A phenylalanine on a strand of pantothenate kinase, the enzyme that begins coenzyme A synthesis, lies where both the helix and the first strand of a small designed binder meet this target. All structures and binding effects described here are computational predictions, with no experimental measurement behind them.

The target sequence is: MNCLVSGANFLLKTISHEAFTHVKGQKTFVQIDQNDLFPYLLVNIGSGVSIIKVDGDGKYERVRGANVGGGTYCGLGMLLTKCKSFDELLELSQRGDNTEIDMLVKDIYGGDYSKIGLPANTIASSFGKPVSENKELDDYRPEDISLSLLRTVSYNVGQIAYLNALRLELKSIFFGGFFIRGHAYHGHHLLCC

The 63-residue starting binder is: MSTLEVIEKIAEAIQEAILENDDDDDGLLKVKLTKTKDDDDDDDDDDGDQKLTVKKLKFRRRR

Predicted complex (target, then binder):
Amino acid sequence: MNCLVSGANFLLKTISHEAFTHVKGQKTFVQIDQNDLFPYLLVNIGSGVSIIKVDGDGKYERVRGANVGGGTYCGLGMLLTKCKSFDELLELSQRGDNTEIDMLVKDIYGGDYSKIGLPANTIASSFGKPVSENKELDDYRPEDISLSLLRTVSYNVGQIAYLNALRLELKSIFFGGFFIRGHAYHGHHLLCC
Amino acid sequence: MSTLEVIEKIAEAIQEAILENDDDDDGLLKVKLTKTKDDDDDDDDDDGDQKLTVKKLKFRRRR
């Protein structure tokens, strides 16, 4: 825990002086004022998901995390697609269409579900179509399975992070960890620990 | 944006960050939430729109 927070604080202080973004195909340098760094929500996406409120250097509070994370994607993905690695799963996902696996609102209602404001293309049930399609595993494309699983994990992490940020009245959320593929974040974490 | 729209944009940003095949550039994904009303706080029936800024934070590459 302390190493994750120390690594994140170090990177955030470093990035606030040298960060940039891609906007319309161009790099734009962004200055982050260190006086505006705290408080923030740190969401570490590893095999599981750790969520931490960070109020300052060495000042943090563990928030309830999640057990559905990178390990869920990799474990289910490798078993269902017979891929041998995380990188193979990501390659499959690049070519996938998750709407072949996920059940959308329009698949249930024929359009929007206006009673609660759900647009037609909203996912109603992650991985839900196989329940009713009476197909075998080999009838589904591994690419679609892999993307559906990735979307499932990404959506749940995003939702949990956002709802906790609202509950804790935080304006800033930082996502890191192995799943975000950030060598700098992982390297600093190892050095601090 | 509505709560649903915010969550979907965050999820898309996470998914894109994971799928990006650039092994050394991304350290963190930043999401900043800003309310559409900042000085005027007299509306009791406002649903509270959120403005979302999503940025990928990368270490500046030296030569």
């Amino acid at each position: 825990m302390n190493c994750l927070v120390s690594g994140a604080n170090f990177l955030l202080k470093t990035i606030s002086h040298e960060a940039f973004t891609h906007v319309k195909g161009q790099k734009t340098f962004v200055q982050i004022d260190q006086n505006d760094l705290f408080p923030y929500l740190l969401v570490n996406i590893g095999s599981g998901v750790s969520i931490i409120k960070v109020d300052g250097d060495g000042k943090y509070e563990r928030v309830r995390g999640a057990n559905v994370g990178g390990g869920t994607y990799c474990g289910l993905g490798m078993l269902l697609t017979k891929c041998k690695s995380f990188d193979e799963l990501l390659e499959l996902s690049q070519r996938g269409d998750n709407t072949e696996i996920d059940m959308l609102v329009k698949d249930i209602y024929g359009g929007d579900y206006s009673k609660i404001g759900l647009p037609a293309n909203t996912i109603a049930s992650s991985f839900g179509k196989p329940v009713s399609e009476n197909k075998e595993l080999d009838d589904y494309r591994p690419e679609d399975i892999s993307l559906s699983l990735l979307r499932t994990v990404s959506y749940n992490v995003g939702q949990i992070a956002y709802l906790n940020a609202l509950r804790l009245e935080l304006k800033s959320i930082f996502f890191g960890g192995f799943f975000i593929r950030g060598h700098a974040y992982h390297g600093h974490h190892l050095l601090c620990c | 944006m509505s709560t649903l729209e915010v969550i979907e944009k965050i999820a898309e940003a996470i998914q894109e960050a994971i799928l990006e095949n650039d092994d050394d550039d991304d350290g963190l994904l930043k999401v900043k939430l800003t309310k559409t009303k900042d000085d005027d706080d007299d509306d009791d029936d406002d649903d509270g729109d959120q403005k979302l800024t999503v940025k990928k934070l990368k270490f500046r590459r030296r030569r």

What happens when Leu28, on the binder's first strand, is changed to Lys? The substitution is predicted to weaken binding. Leucine rests against the target's Leu12 and Tyr185, whereas the mutant cannot be placed reliably on the target. A charge is probably costly in such hydrophobic surroundings. The starting design remains the best design so far.

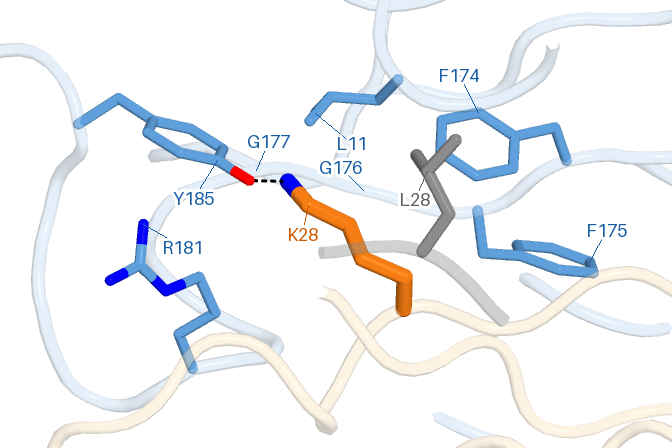
Leu28 to Lys near the target's Phe174, Phe175 and Tyr185, with the old side chain gray, the new one orange and target residues blue. Each close-up shows one of several predicted models, with close polar atoms joined by dashes; the description keeps to bonds found in a majority of the models.

How does the binder fare with Leu4 to Lys, Leu19 to Ala, Leu29 to Arg and Val31 to Ser? This mutant scores far below the starting design and is dropped. Binder Leu4 only grazes the target, but Leu19 lies against its Leu90, Gln94 and Leu150. Binder Leu29 and Val31 pair their backbones with the target's strand and cover its Phe175. No dependable complex emerges, plausibly because so much hydrophobic contact is removed, though no single substitution can be blamed.

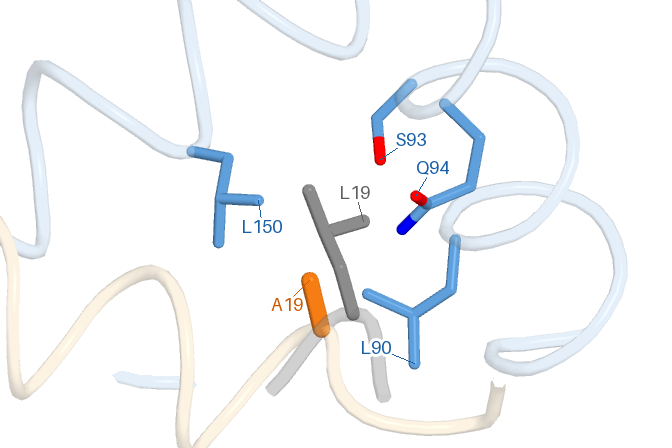
Leu19 to Ala beside the target's Leu90, Ser93, Gln94 and Leu150.

What follows from Leu4 to Pro, Ala11 to Ser, Asp23 to Pro and Arg60 to Pro? Predicted binding is essentially unchanged, and the starting design stays. Binder Ser11 meets the target's Tyr155 as alanine does, and Pro60 keeps target Glu18 while losing Phe29. Positions 4 and 23 have little contact to lose. Elsewhere, binder Glu8 gains a salt bridge to target Arg151, and binder Leu19 leaves target Leu90, changes that may offset each other.

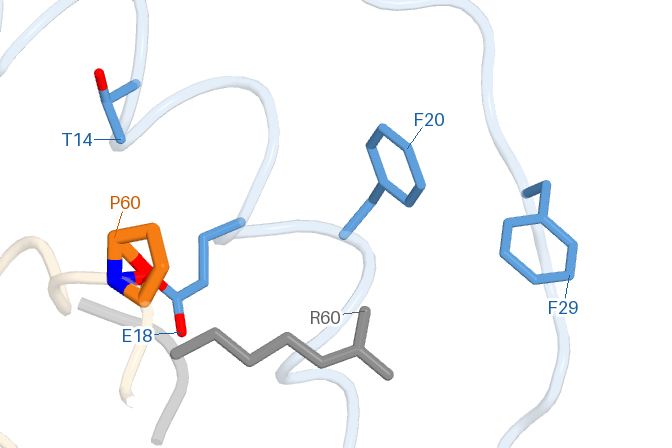
Arg60 to Pro near the target's Glu18, Phe20 and Phe29.

Now take Val6 to Lys, Ile7 to Asp, Val31 to Leu and Leu57 to Phe: what is their joint effect? They are expected to reduce affinity sharply and are discarded. Originally, binder Val6 touches target Tyr162, Ile7 spans target Tyr155, Gln159 and Tyr162, and Val31 and Leu57 contact the target's sheet. The mutant's placement is uncertain. Aspartate between two aromatic rings is a reasonable suspect, but its effect is not isolated.

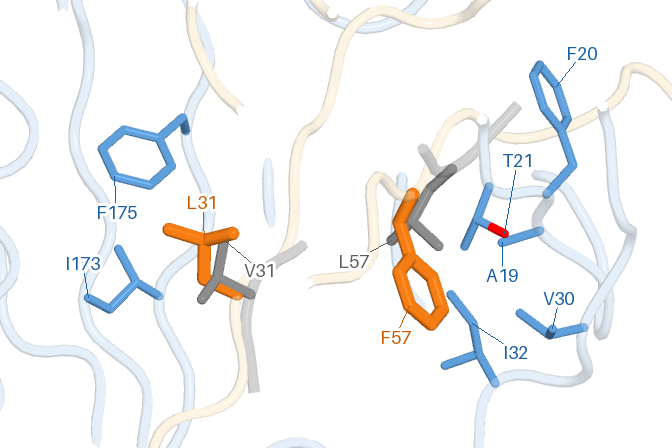
Leu57 to Phe and Val31 to Leu, with the target's Val30, Ile32, Ile173 and Phe175.

What does Ile10 to Glu do in the binder's helix? It is predicted to diminish binding greatly, so isoleucine stays. That side chain fits against the target's Gly158, Tyr162 and Phe175, and with glutamate the model finds no trustworthy arrangement. Glycine leaves room between the rings for a hydrophobic group, and a carboxylate there would presumably lose its water without gaining a charged partner.

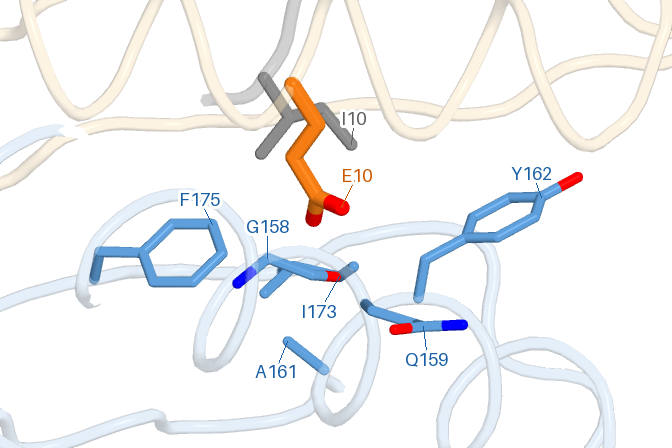
Ile10 to Glu among the target's Gly158, Tyr162 and Phe175.

And Ala11 to Lys, one residue along? This mutant scores far below the starting design and is set aside. Alanine sits against the target's Tyr155, while lysine yields no well-defined complex. Since an earlier mutant accommodates serine here, the likely difficulty is lysine's length or charge where the two helices approach closely.

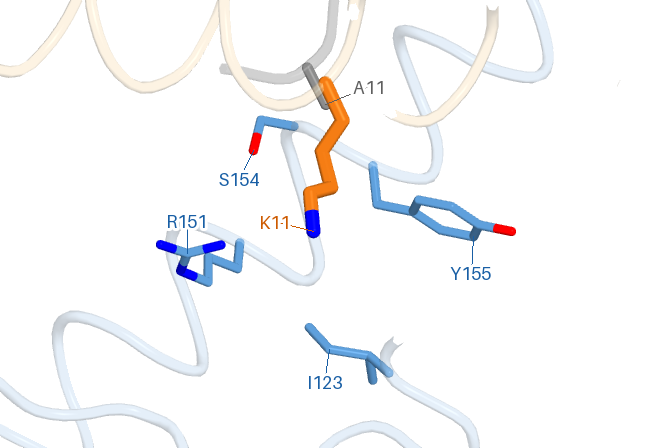
Ala11 to Lys near the target's Arg151, Ser154 and Tyr155.

What comes of pairing Asp23 to Gln with Leu57 to Ala? Binding is predicted to weaken, and neither is kept. Binder Gln23 brushes the target's Arg181 and His183 just as aspartate does. Binder Leu57, however, reaches target Ile15, Ile32 and Phe174, whereas alanine only skims Ala19. The shortened side chain seems the likelier cause, although binder Leu19 also loses target Leu90.

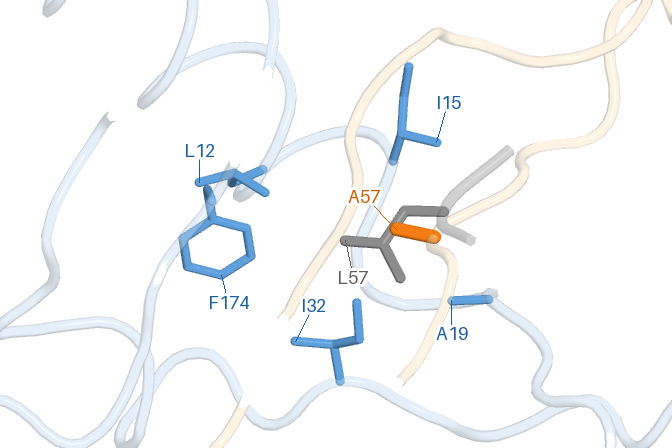
Leu57 to Ala near the target's Ile15, Ala19, Ile32 and Phe174.

How do Val6 to Ala, Leu28 to Met, Leu29 to Tyr and Leu57 to Phe perform together? The combination is expected to reduce affinity and is not retained. The original residues contact the target's Tyr162, Leu12, Phe175 and Ile15, respectively, among others, and the mutant has no reliable bound position. The new aromatic rings might crowd the interface, but the contacts cannot identify the cause.

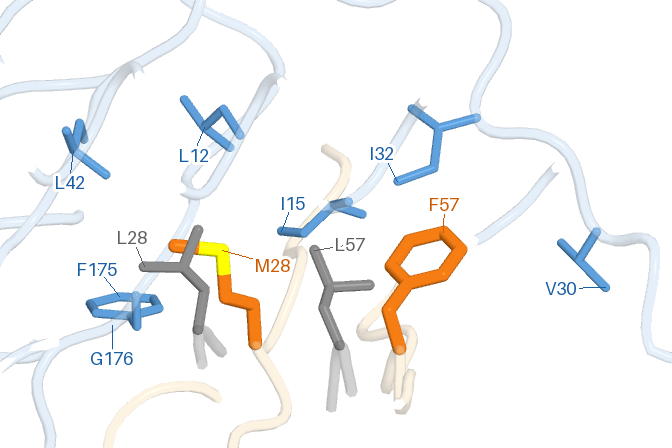
Leu28 to Met and Leu57 to Phe, with the target's Leu12, Ile15, Ile32 and Phe175.

What about Leu57 to Gln alone? It scores level with the starting design, which remains the best design so far. Glutamine still reaches the target's Ile15 and Ile32, though not Phe174, and binder Arg60 lets go of target Glu18. Taken with the alanine mutant, this suggests that reach matters more here than a wholly hydrophobic side chain.

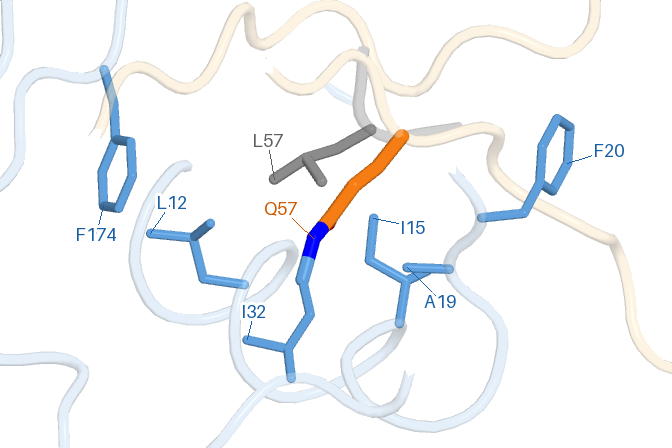
Leu57 to Gln near the target's Ile15, Ile32 and Phe174.

On the binder's second strand, what is the effect of Gln50 to Ile? It is predicted to strengthen binding, and the mutant becomes the best design so far. Local contacts do not explain this: glutamine grazes the target's Tyr162 and Leu166, and isoleucine only Tyr162. Farther away, binder Lys58 gains a backbone hydrogen bond with target Phe20, while binder Arg60 loses target Glu18. Isoleucine favors strand conformations and may steady this part of the binder.

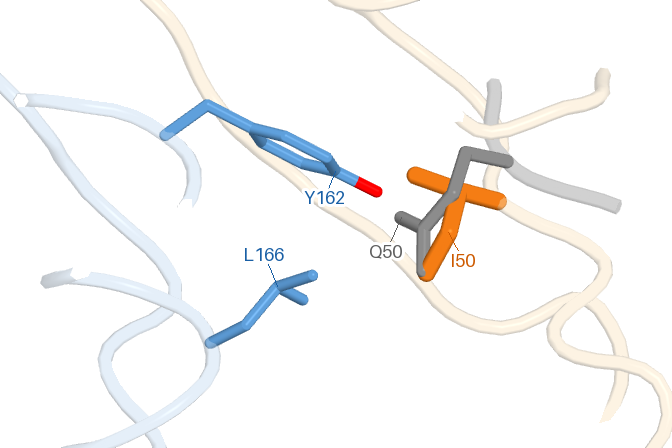
Gln50 to Ile beside the target's Tyr162 and Leu166.

With Ile50 in place, how does Ala11 to Ser compare? Expected affinity hardly moves, and alanine is retained. Serine keeps the contact with the target's Tyr155, consistent with a position that accepts small side chains. Binder Arg62 gains a salt bridge with target Glu18, to no evident advantage.

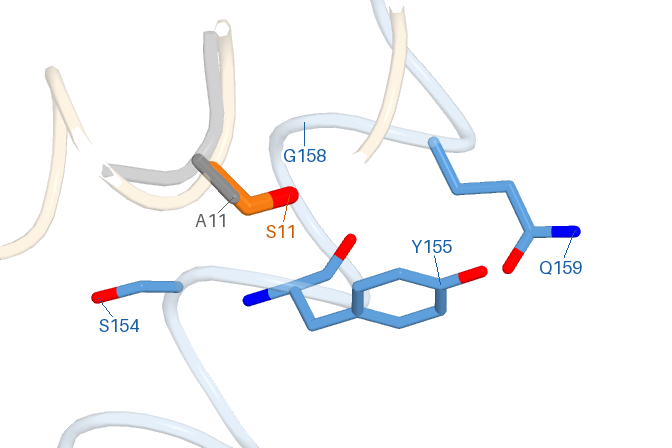
Ala11 to Ser near the target's Ser154, Tyr155 and Gly158.

What results from Leu19 to Gln together with Lys30 to His? The pair is predicted to boost binding, and both are carried forward. Binder Gln19 preserves the contact with target Leu150 and the backbone hydrogen bond to target Gln94, and now hydrogen-bonds to target Ser93. Binder His30 lies on target Phe174, as lysine does, and adds a hydrogen bond to target Ser172. Binder Lys58 loses its packing against target His22. Either new bond to a serine could contribute, since each adds a polar match while preserving nearby hydrophobic contact.

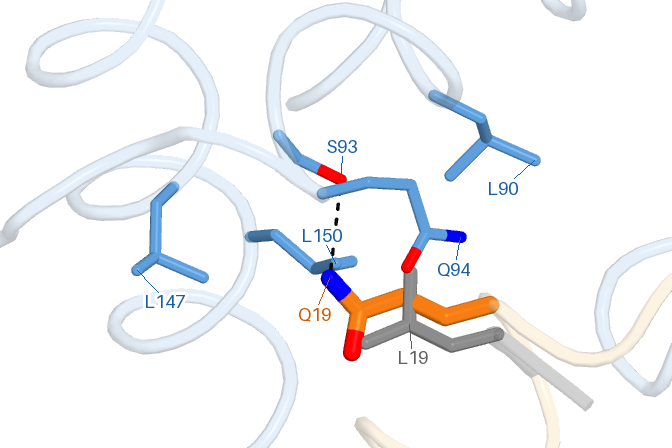
Leu19 to Gln near the target's Ser93, Gln94 and Leu150.

Where do Val6 to Glu, Glu8 to Ser, Lys32 to Tyr and Arg61 to Leu lead? The mutant scores about the same as the best design so far and is not adopted. Binder Glu6 still touches target Tyr162, Ser8 settles against target Tyr155, and Tyr32 against target Lys171 and Ser172. Binder Leu61 trades arginine's hydrogen bond with target His186 for contact with target Thr14. Binder Leu33 and Leu57 gain contacts on the target's strand, but Ile7 loses target Tyr155, so gains and losses may cancel.

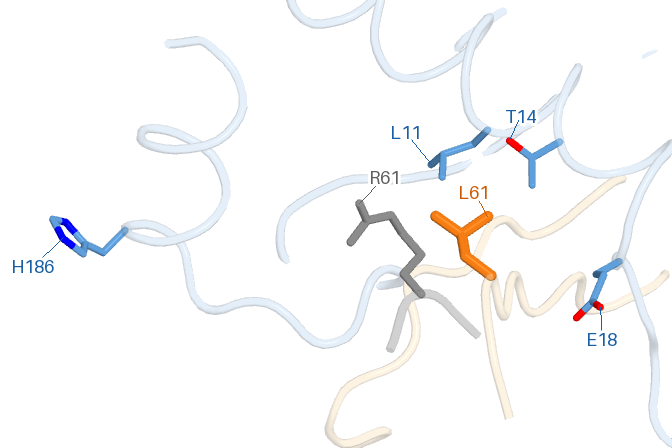
Arg61 to Leu near the target's Thr14, Glu18 and His186.

What is the result of Ala11 to Asp, Val31 to Thr, Arg60 to Met and Arg61 to Lys? Together they are expected to reduce affinity severely, and none is kept. Beforehand, binder Ala11 and Val31 rest on the target's Tyr155 and Phe175, Arg60 makes only glancing contact, and Arg61 bonds to target His186. Afterward, no credible complex is found. Aspartate may suit position 11 as poorly as lysine, although the other substitutions could share responsibility.

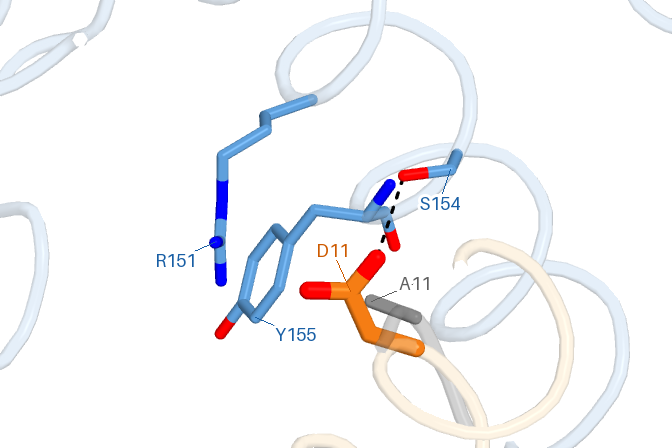
Ala11 to Asp near the target's Arg151, Ser154 and Tyr155.

How does a mutant with Val6 to Lys, Gln15 to Met, Ile18 to Ala and Leu28 to Met fare? It is predicted to enhance affinity and becomes the best design so far. Binder Lys6 maintains contact with target Tyr162. Binder Met15 keeps target Leu150 and packs against Arg151, to which glutamine hydrogen-bonds. Binder Ala18 gives up target Leu90 and Leu150, keeps Phe179, and gains a backbone hydrogen bond to Arg181.

Binder Met28 retains target Leu12 and Phe174, exchanging Ala184 for Phe175 and Tyr185. Binder Leu4, Ile14 and Val31 also gain contacts, perhaps because the binder seats more snugly. Credit cannot be divided, and both Lys6 and Met28 also occur in lower-scoring mutants, so their company evidently matters.

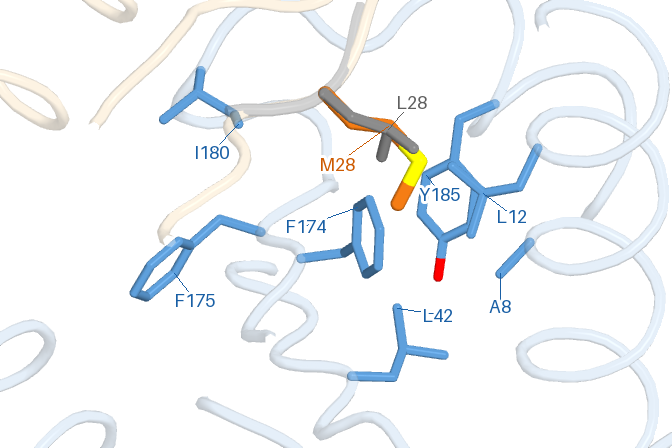
Leu28 to Met among the target's Leu12, Phe174, Phe175 and Tyr185.

This last mutant is the overall best, scoring far above the start with a confidently modelled interface. It carries Val6 to Lys, Gln15 to Met, Ile18 to Ala, Leu19 to Gln, Leu28 to Met, Lys30 to His and Gln50 to Ile.

Its sequence is: MSTLEKIEKIAEAIMEAAQENDDDDDGMLHVKLTKTKDDDDDDDDDDGDIKLTVKKLKFRRRR

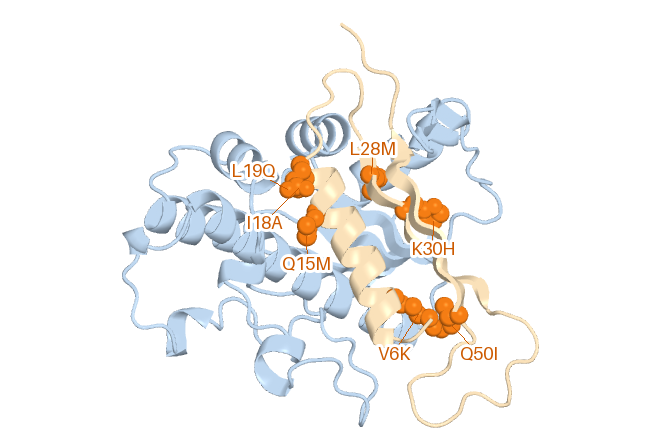
The final complex, with the target pale blue, the binder pale orange and side chains that differ from the start as orange spheres.

The predictions favor a binder helix that presents hydrophobic residues at positions 7, 10 and 14 to the target's Tyr155, Val157, Tyr162 and Phe175, with small alanine or serine at position 11. Alongside, binder Leu29, Val31 and Leu33 pair with the target's strand from Lys171 to Phe175. Binder position 28 suits leucine or methionine, and position 57 a side chain with the reach of leucine or glutamine. Around this core, the favored design offers hydrogen-bonding Gln19 and His30 to the target's serines, combines Met15 with Ala18, and has strand-forming Ile50, while position 6 can tolerate either charge. The predictions argue most clearly against glutamate at binder position 10 and lysine at 11 or 28, and more tentatively against shortening position 57 or making positions 7, 29 and 31 polar.